A nanobody against a bacterial nucleotidyltransferase domain-containing protein

The starting design is a 118-residue nanobody that meets its target, a bacterial nucleotidyltransferase domain-containing protein, with all three CDR loops and part of its framework. Residues are numbered sequentially along each chain, not by an antibody scheme.

Target sequence: MTTTAHNSQFSLPVEAVAQIQHILATHANIDKALLYGSRAMGTHRPGSDIDLTLIGNIPDDEVQQLIQELEETPLPYKFDVSCMSDIDNASLIDHIQRRGIVFYEK

Starting nanobody: QVQLVETGGGLVQAGGSLRLSCATSGFIKNVVFMGWYRQAPGKERELVASISDRGRIAYADSVKGRFTISRDNAKNTISLEMNSLKPDDTAVYYCNIFVAGSGYEENWGQGTQVTVSS

A model of the two together, with the target as the first chain:
């Protein structure tokens, strides 16, 4: 029998947060990851994506490697991962600035 | 400590042009993007244009084709060329810088007023 603690800031179980943060920490090029979207706003539904945007000088192939590592976890989530510096949608940038929260910081 | 100073605002007739500049004081490291926001009376501040450290440019739909953002890489300064101005463009315009390595905090200037008369 397992009691799962919940991190209300990120709208995720504490163990899920820890596992995701641990994977991020293995990538020295990632300075910060911001959580945005429904989980950052507390409006998520079961099955909602985990929306992350990365800050740092991160090569494209390393972003793809990170996505693969996250998807290989037993966690029951889909991940949407981008680099902040590559976003060219003004509404999305504005949303991240208003509602994004620091999920991971090196 | 970084200070941002916007210049170039003023009064202009509809159809006219203005060029805004954003100057920084102090050393800025790890800039992720720089941008222009505006706030009209009674409205929330909105992103108008941004340019990232990788050269990605974003514009609000309301200004596409009329406004052009540019960056002077040597000075870490940005400009906003505003053409075909409309009364709806009337607002205080703010420069903003987002840097890596600091908390999730924004660096804002004091703003410059742009007024477009009909």
């Amino acid at each position: 029998m397992t009691t799962t603690a919940h991190n209300s800031q990120f709208s995720l179980p504490v163990e899920a947060v820890a596992q995701i943060q641990h994977i991020l920490a293995t990538h020295a090029n990632i300075d910060k990851a911001l959580l945005y979207g429904s989980r950052a706003m507390g409006t998520h539904r079961p099955g909602s994506d985990i929306d992350l945007t990365l800050i740092g000088n991160i090569p494209d192939d390393e972003v793809q490697q990170l996505i693969q590592e996250l998807e290989e976890t037993p966690l029951p989530y889909k991940f949407d991962v981008s680099c902040m510096s590559d976003i060219d949608n003004a509404s999305l940038i504005d949303h991240i600035q208003r509602r994004g929260i620091v999920f991971y910081e090196k | 400590q970084v200070q941002l100073v916007e210049t170039g605002g003023g009064l202009v007739q509809a159809g006219g042009s203005l060029r805004l500049s954003c100057a920084t004081s102090g050393f800025i490291k790890n800039v992720v993007f720089m941008g222009w926001y505006r706030q009209a009376p009674g409205k929330e501040r909105e992103l108008v244009a941004s340019i990232s450290d990788r050269g990605r440019i974003a514009y609000a739909d309301s200004v596409k084709g009329r406004f052009t953002i540019s960056r002077d890489n040597a000075k870490n300064t940005i400009s906003l060329e505003m053409n075909s101005l409309k009364p709806d463009d009337t607002a205080v315009y703010y420069c903003n810088i987002f840097v890596a390595g600091s908390g999730y905090e924004e660096n804002w200037g004091q703003g410059t007023q742009v007024t477009v008369s009909s």

In CDR1, V32 and F33 rest against target M84, with F33 also reaching target I93. In CDR2, S52 and D53 hydrogen-bond to target S85, R54 and R56 form salt bridges with target D86, and A58 lies against target D88 and A90. Framework residues Y37, R45 and L47 line the target helix running from A90 to R98, while in CDR3, A100 touches target I55 and Y104 touches target Q97.

Every structure here, and every gain, loss or tie in binding, is a computational estimate rather than a measurement. Each variant is built on and compared with the working design, the best so far. Substitutions are always in the nanobody, and target residues are labelled as such.

The first variant is A58T/Y104L, and computed binding goes down. T58 keeps the alanine's contacts and adds target I93, while L104 leaves target Q97 for target L34 and G100. Elsewhere, L47 stops packing against target D94, and R54 against target D86. Those losses may outweigh the new contacts, but neither substitution can be blamed individually.

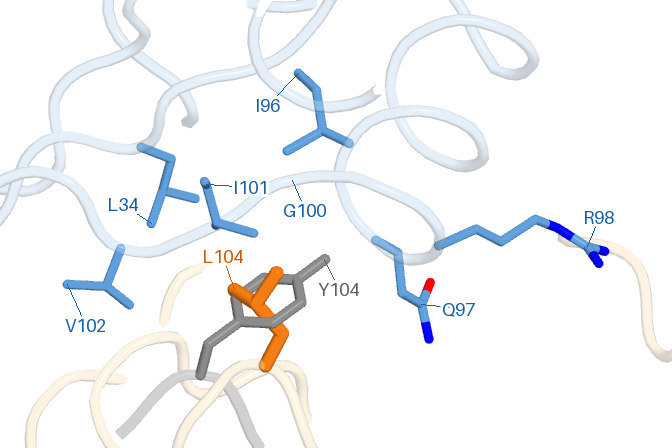
Y104L near target L34, Q97 and G100, with the old side chain in gray, the new one in orange and target residues in blue. These views use one predicted model apiece and draw its polar contacts as dashes; the description keeps to bonds found in a majority of the models.

With R54Y, predicted binding is weaker. The arginine hydrogen-bonds to the backbone of target I58 and pairs with the carboxylate of target D86. Tyrosine stays against target S85 and finds a hydrogen bond to target N57, but gives up both of those interactions. A neutral ring seems a poor replacement for a positive charge beside an aspartate.

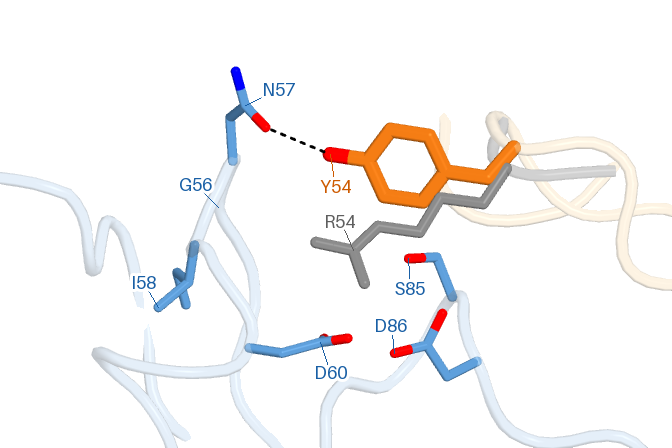
R54Y among target N57, I58, S85 and D86.

S52E/G101S is far inferior by the score, and the nanobody can no longer be placed reliably on the target. S52 normally nestles against target S85 and hydrogen-bonds to its backbone, whereas G101 only grazes target K32. A long, acidic glutamate may fit badly at so close a contact, though losing glycine's flexibility could also matter.

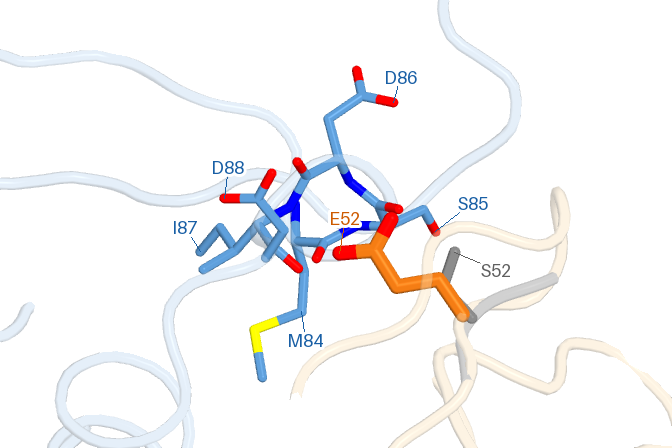
S52E laid onto the earlier design's pose, beside target M84, S85 and D86.

For S52A/A58L, computed binding drops sharply, again leaving no dependable model of the complex. Alanine is small enough for position 52 but lacks serine's hydroxyl, and leucine adds bulk where A58 meets target D88 and A90. Either a lost hydrogen bond or crowding could be responsible.

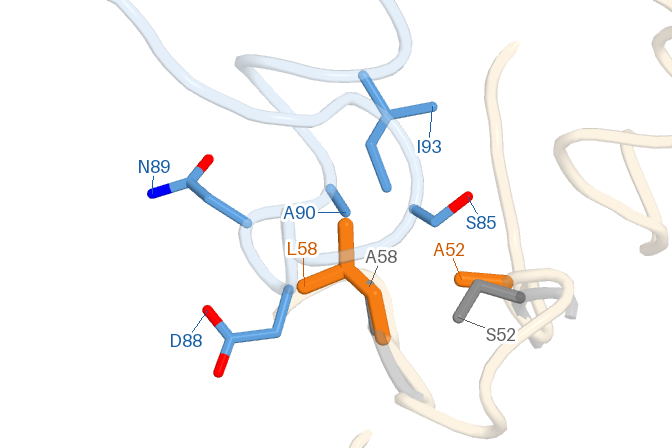
A58L and S52A laid onto the earlier design's pose, near target S85, D88 and A90.

D53E leaves predicted binding about the same. The aspartate's hydrogen bond to target S85 disappears, and the longer glutamate hardly reaches that residue. This bond apparently contributes little, and the working design keeps D53.

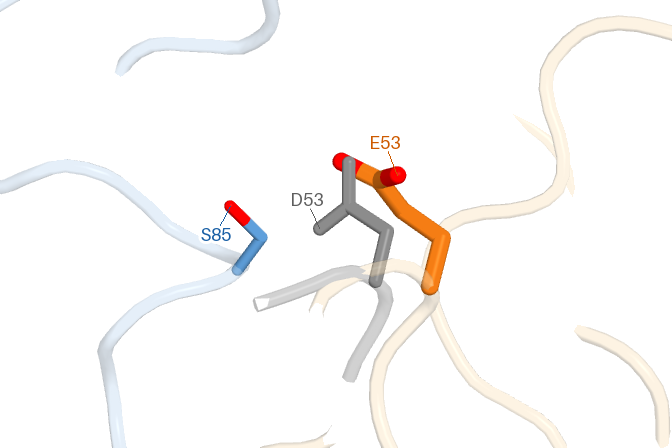
D53E next to target S85.

Next is S52D/R56K/G101A, for which predicted binding is much weaker and the binding arrangement is unresolved. Aspartate replaces the hydroxyl facing target S85 with a negative charge, lysine preserves the positive charge beside target D86, and alanine restricts CDR3. Position 52 is the common thread in the large losses so far, which makes it the main suspect.

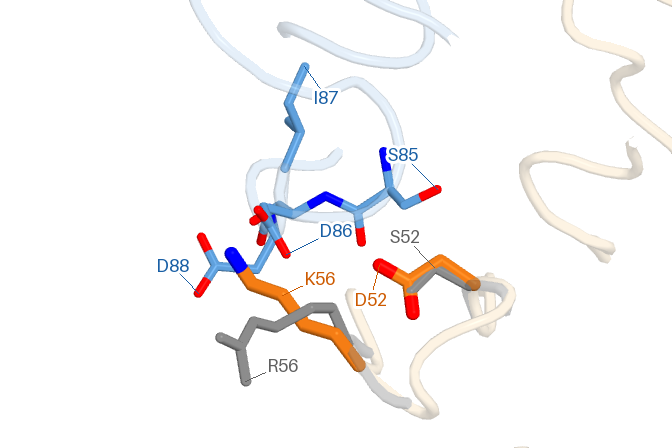
R56K and S52D laid onto the earlier design's pose, with target S85, D86 and D88.

Under Y104R, computed binding holds roughly level. The tyrosine lies against target Q97, while the arginine only brushes it. Since that contact can fade at no clear cost, the ring is probably not an anchor.

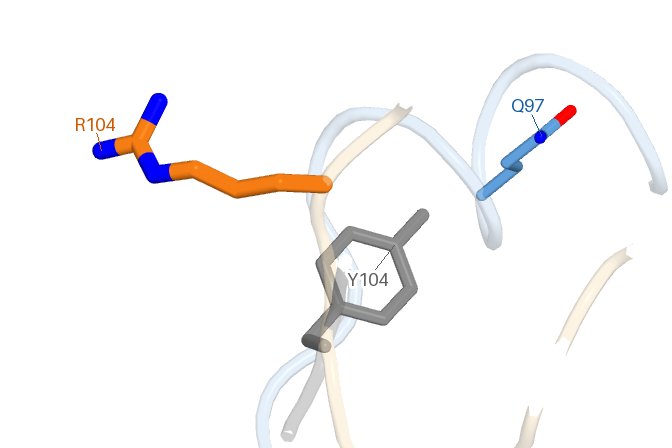
Y104R beside target Q97, with the old binder laid onto the new pose.

V32L/D53E/Y104F is about equal by the score. L32 reaches target I55 as well as M84, E53 leans on target S85 without a hydrogen bond, and F104 touches target Q97 and R98. Y37 gains packing and a hydrogen bond with target D94, while R54 loses its packing against target D86. Extra contacts need not add up to a better prediction, and these substitutions are not kept.

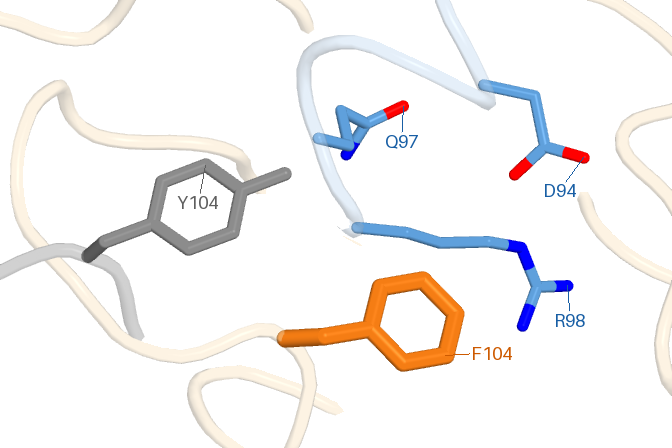
Y104F with target D94, Q97 and R98, the old binder laid onto the new pose.

Y59D makes no real difference to predicted binding. Both tyrosine and aspartate merely skim target A90, so this CDR2 position seems too peripheral for even a large change in chemistry to register.

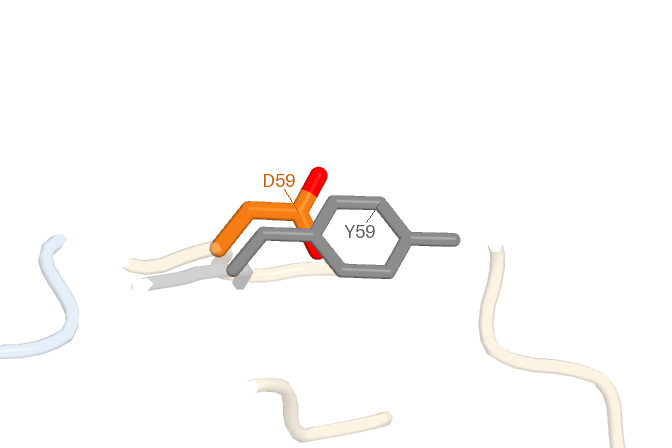
Y59D, with no target residue close enough to be drawn.

With S52Y/F98Y/Y104F, computed binding goes far down, and no trustworthy placement emerges. F98 has only glancing contact with target L34, I55 and Q97, and F104 has already appeared in a neutral variant. The likeliest cause is a large ring taking the place of the compact serine against target S85, although this is not isolated.

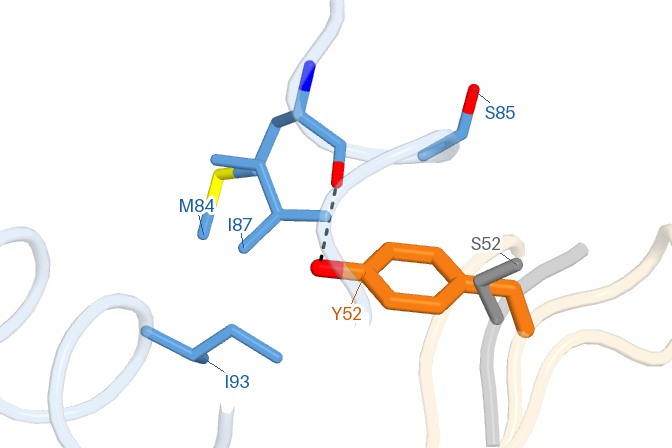
S52Y near target M84, S85, I87 and I93.

R54F is inferior by the score. Phenylalanine lies against target N57 and S85 but can form neither the salt bridge to target D86 nor the hydrogen bond to target I58, and R56 also loses its packing on target D86. Two different aromatics have now cost something here, suggesting that arginine's charge and hydrogen bonding are what suit this site.

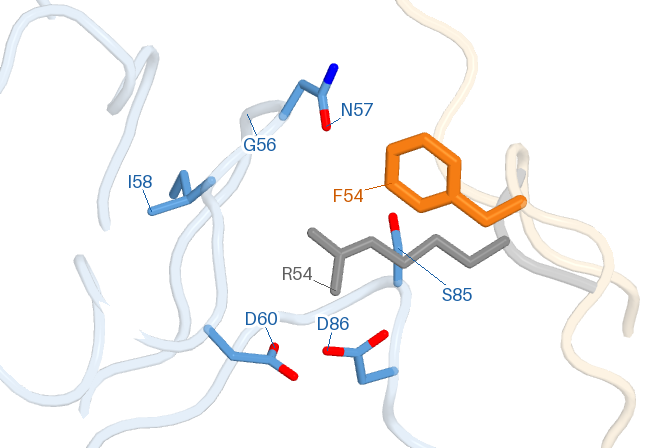
R54F with target N57, I58, S85 and D86.

The next variant is F33I/E106Q, and computed binding goes up. I33 covers target M84 and I93 as phenylalanine did, so this hydrophobic patch does not appear to need a ring. E106 had no lasting target contact, but the neutral amide of Q106 rests against target Q97 and hydrogen-bonds to it. The backbone of G101 also gains a hydrogen bond to target K32. The new polar contacts may explain the gain, though the credit cannot be divided. Both substitutions enter the working design.

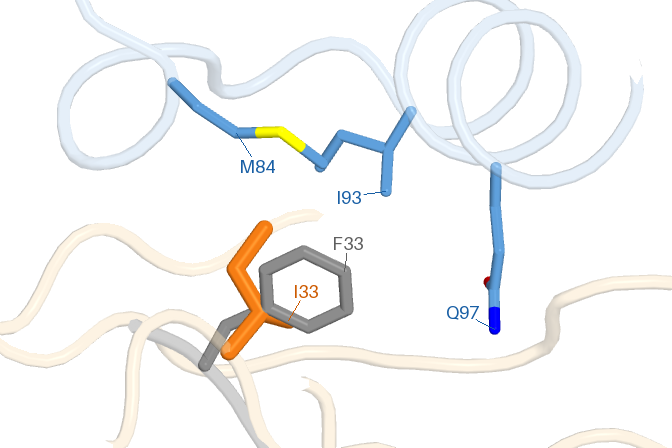
F33I facing target M84, I93 and Q97.

I57L/F98Y leaves computed binding essentially unchanged. Position 57 scarcely meets target D88 with either side chain. F98 now packs against target I55 and M84, whereas tyrosine keeps only target I55, and G101 loses its bond to target K32. The added hydroxyl brings no evident benefit on this greasy surface, and the pair is set aside.

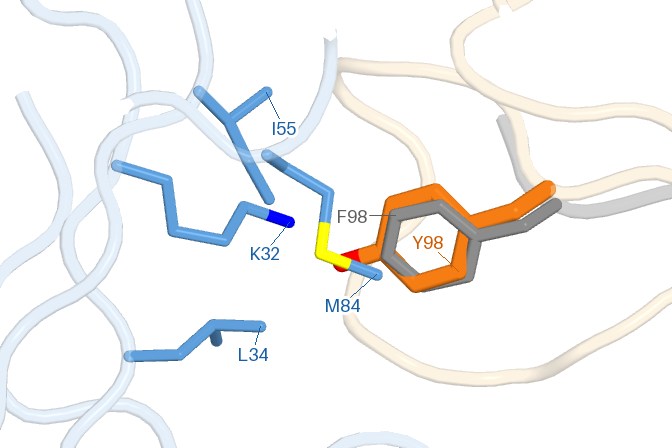
F98Y among target K32, L34, I55 and M84.

For S52F/G101R, predicted binding is far weaker, with no settled position for the nanobody. Phenylalanine cannot reproduce the serine side chain's hydrogen bonding at target S85. Arginine, meanwhile, brings bulk and positive charge to the spot where glycine's backbone meets target K32, itself positive. Either could disrupt the interface.

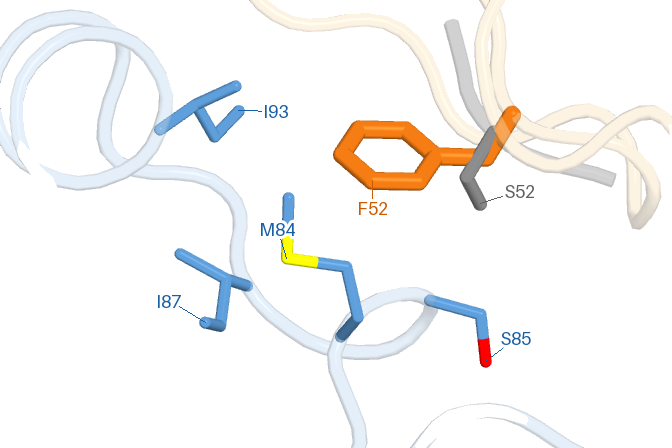
S52F beside target M84, S85, I87 and I93.

R56K/I57L/Y104V is superior by the score. R56, which by now only packs against target D86, gives way to a lysine that touches both target D86 and D88, a sensible setting for a positive charge. L57 remains marginal. V104 trades the tyrosine's hydrogen bond to the backbone of target Q97 for hydrophobic contact with target L34. Leucine also reached target L34 in an inferior variant, so that contact alone is no guarantee. All three substitutions are carried forward, their separate effects unknown.

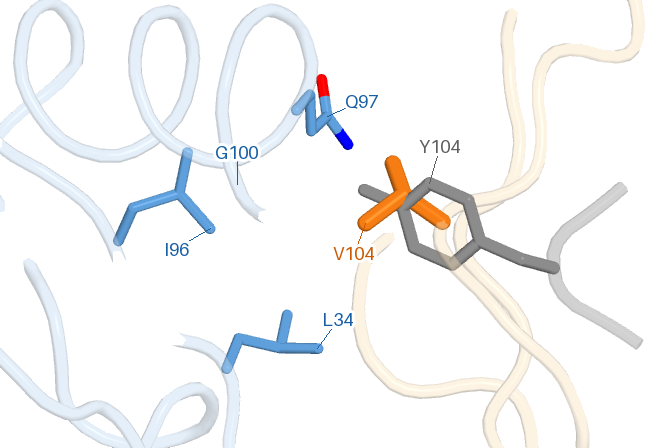
Y104V near target L34, I96, Q97 and G100.

With V99S, predicted binding is stronger. Neither valine nor serine makes steady contact with the target, but the neighbouring residues gain some: F98 packs against target Q97, A100 against target K32, and the backbone of G103 hydrogen-bonds to target E105. A salt bridge between framework E44 and target R98 is lost. The effect is probably indirect, with the smaller, unbranched serine letting CDR3 settle differently. S99 joins the working design.

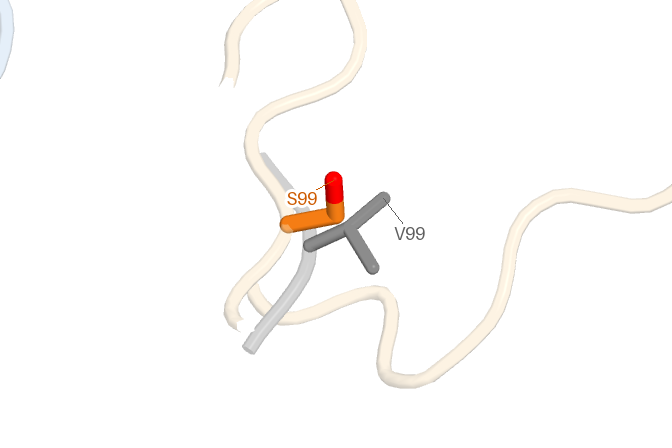
V99S, with no target residue near enough to be shown.

A100S ties with the working design by the score. Alanine packs against target K32 and I55 and hydrogen-bonds to target K32 through its backbone. Serine retains a hydrogen bond to that lysine but loses the packing, while the backbone of L47 gains a bond to target D94. The changes may simply offset one another, and A100 stays.

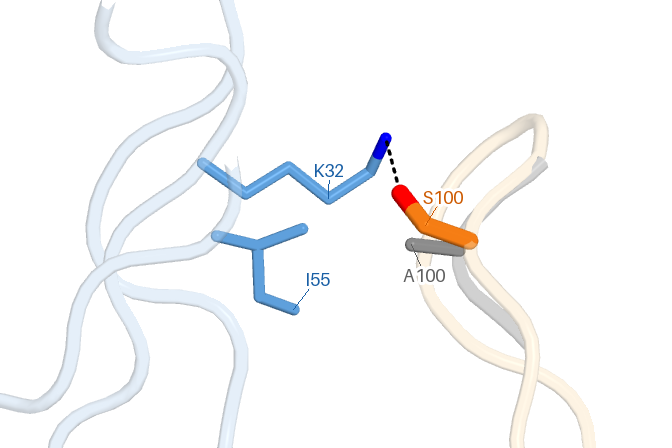
A100S with target K32 and I55.

V32M sends computed binding down. The longer methionine leaves target M84 for target I55, and A100 no longer packs against target K32. The earlier L32, in a neutral variant, reached target I55 while holding on to M84, so the cost may lie in abandoning that contact or in disturbing CDR3.

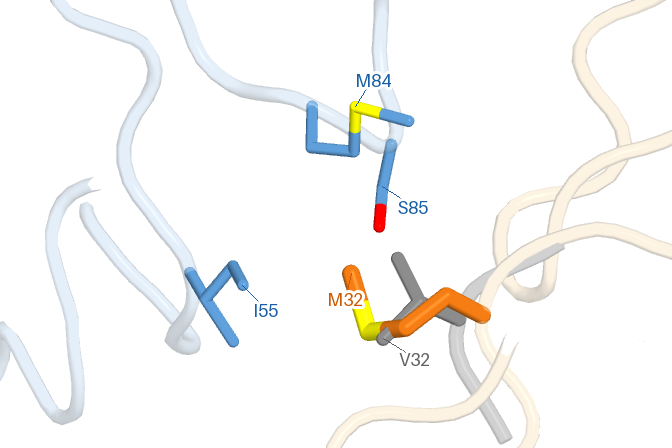
V32M near target I55, M84 and S85.

The best design overall carries F33I/R56K/I57L/V99S/Y104V/E106Q. Its predicted binding is far stronger than that of the start, and its interface is modelled with confidence.

Final nanobody: QVQLVETGGGLVQAGGSLRLSCATSGFIKNVVIMGWYRQAPGKERELVASISDRGKLAYADSVKGRFTISRDNAKNTISLEMNSLKPDDTAVYYCNIFSAGSGVEQNWGQGTQVTVSS

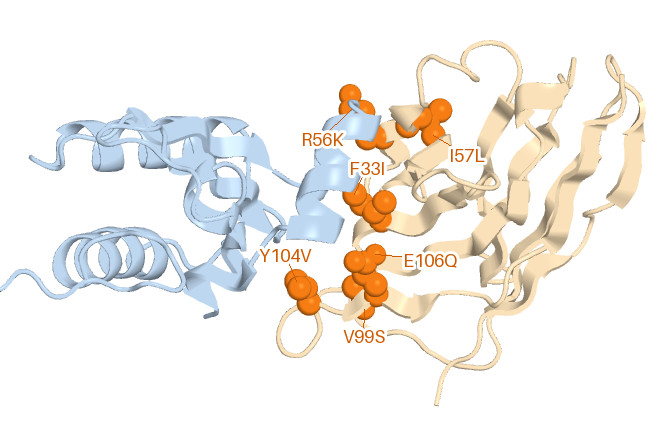
The whole final complex, with the target in pale blue, the nanobody in pale orange and side chains that differ from the start as orange spheres.

Around target S85 and D86, the predictions favor a small hydroxyl at nanobody position 52 and arginine at 54. Every variant replacing S52 suffers a large predicted loss, though each also carries other substitutions, and aromatics at 54 are inferior on their own. Lysine at 56 suits the acidic target pair D86 and D88, and neither replacement for the small A58 appears in a superior variant. Positions 53, 57 and 59 tolerate the changes tried.

On the hydrophobic surface formed by target L34, I55, M84 and I93, the favored design places nonpolar V32, I33, F98, A100 and V104, and methionine at 32 is best avoided. Along the target helix from A90 to R98, it keeps framework Y37, R45 and L47 and adds a neutral amide at 106 for target Q97. Finally, the predictions favor serine over valine at 99, in a CDR3 that retains G101 and G103 and uses its backbone to hydrogen-bond to target K32 and E105.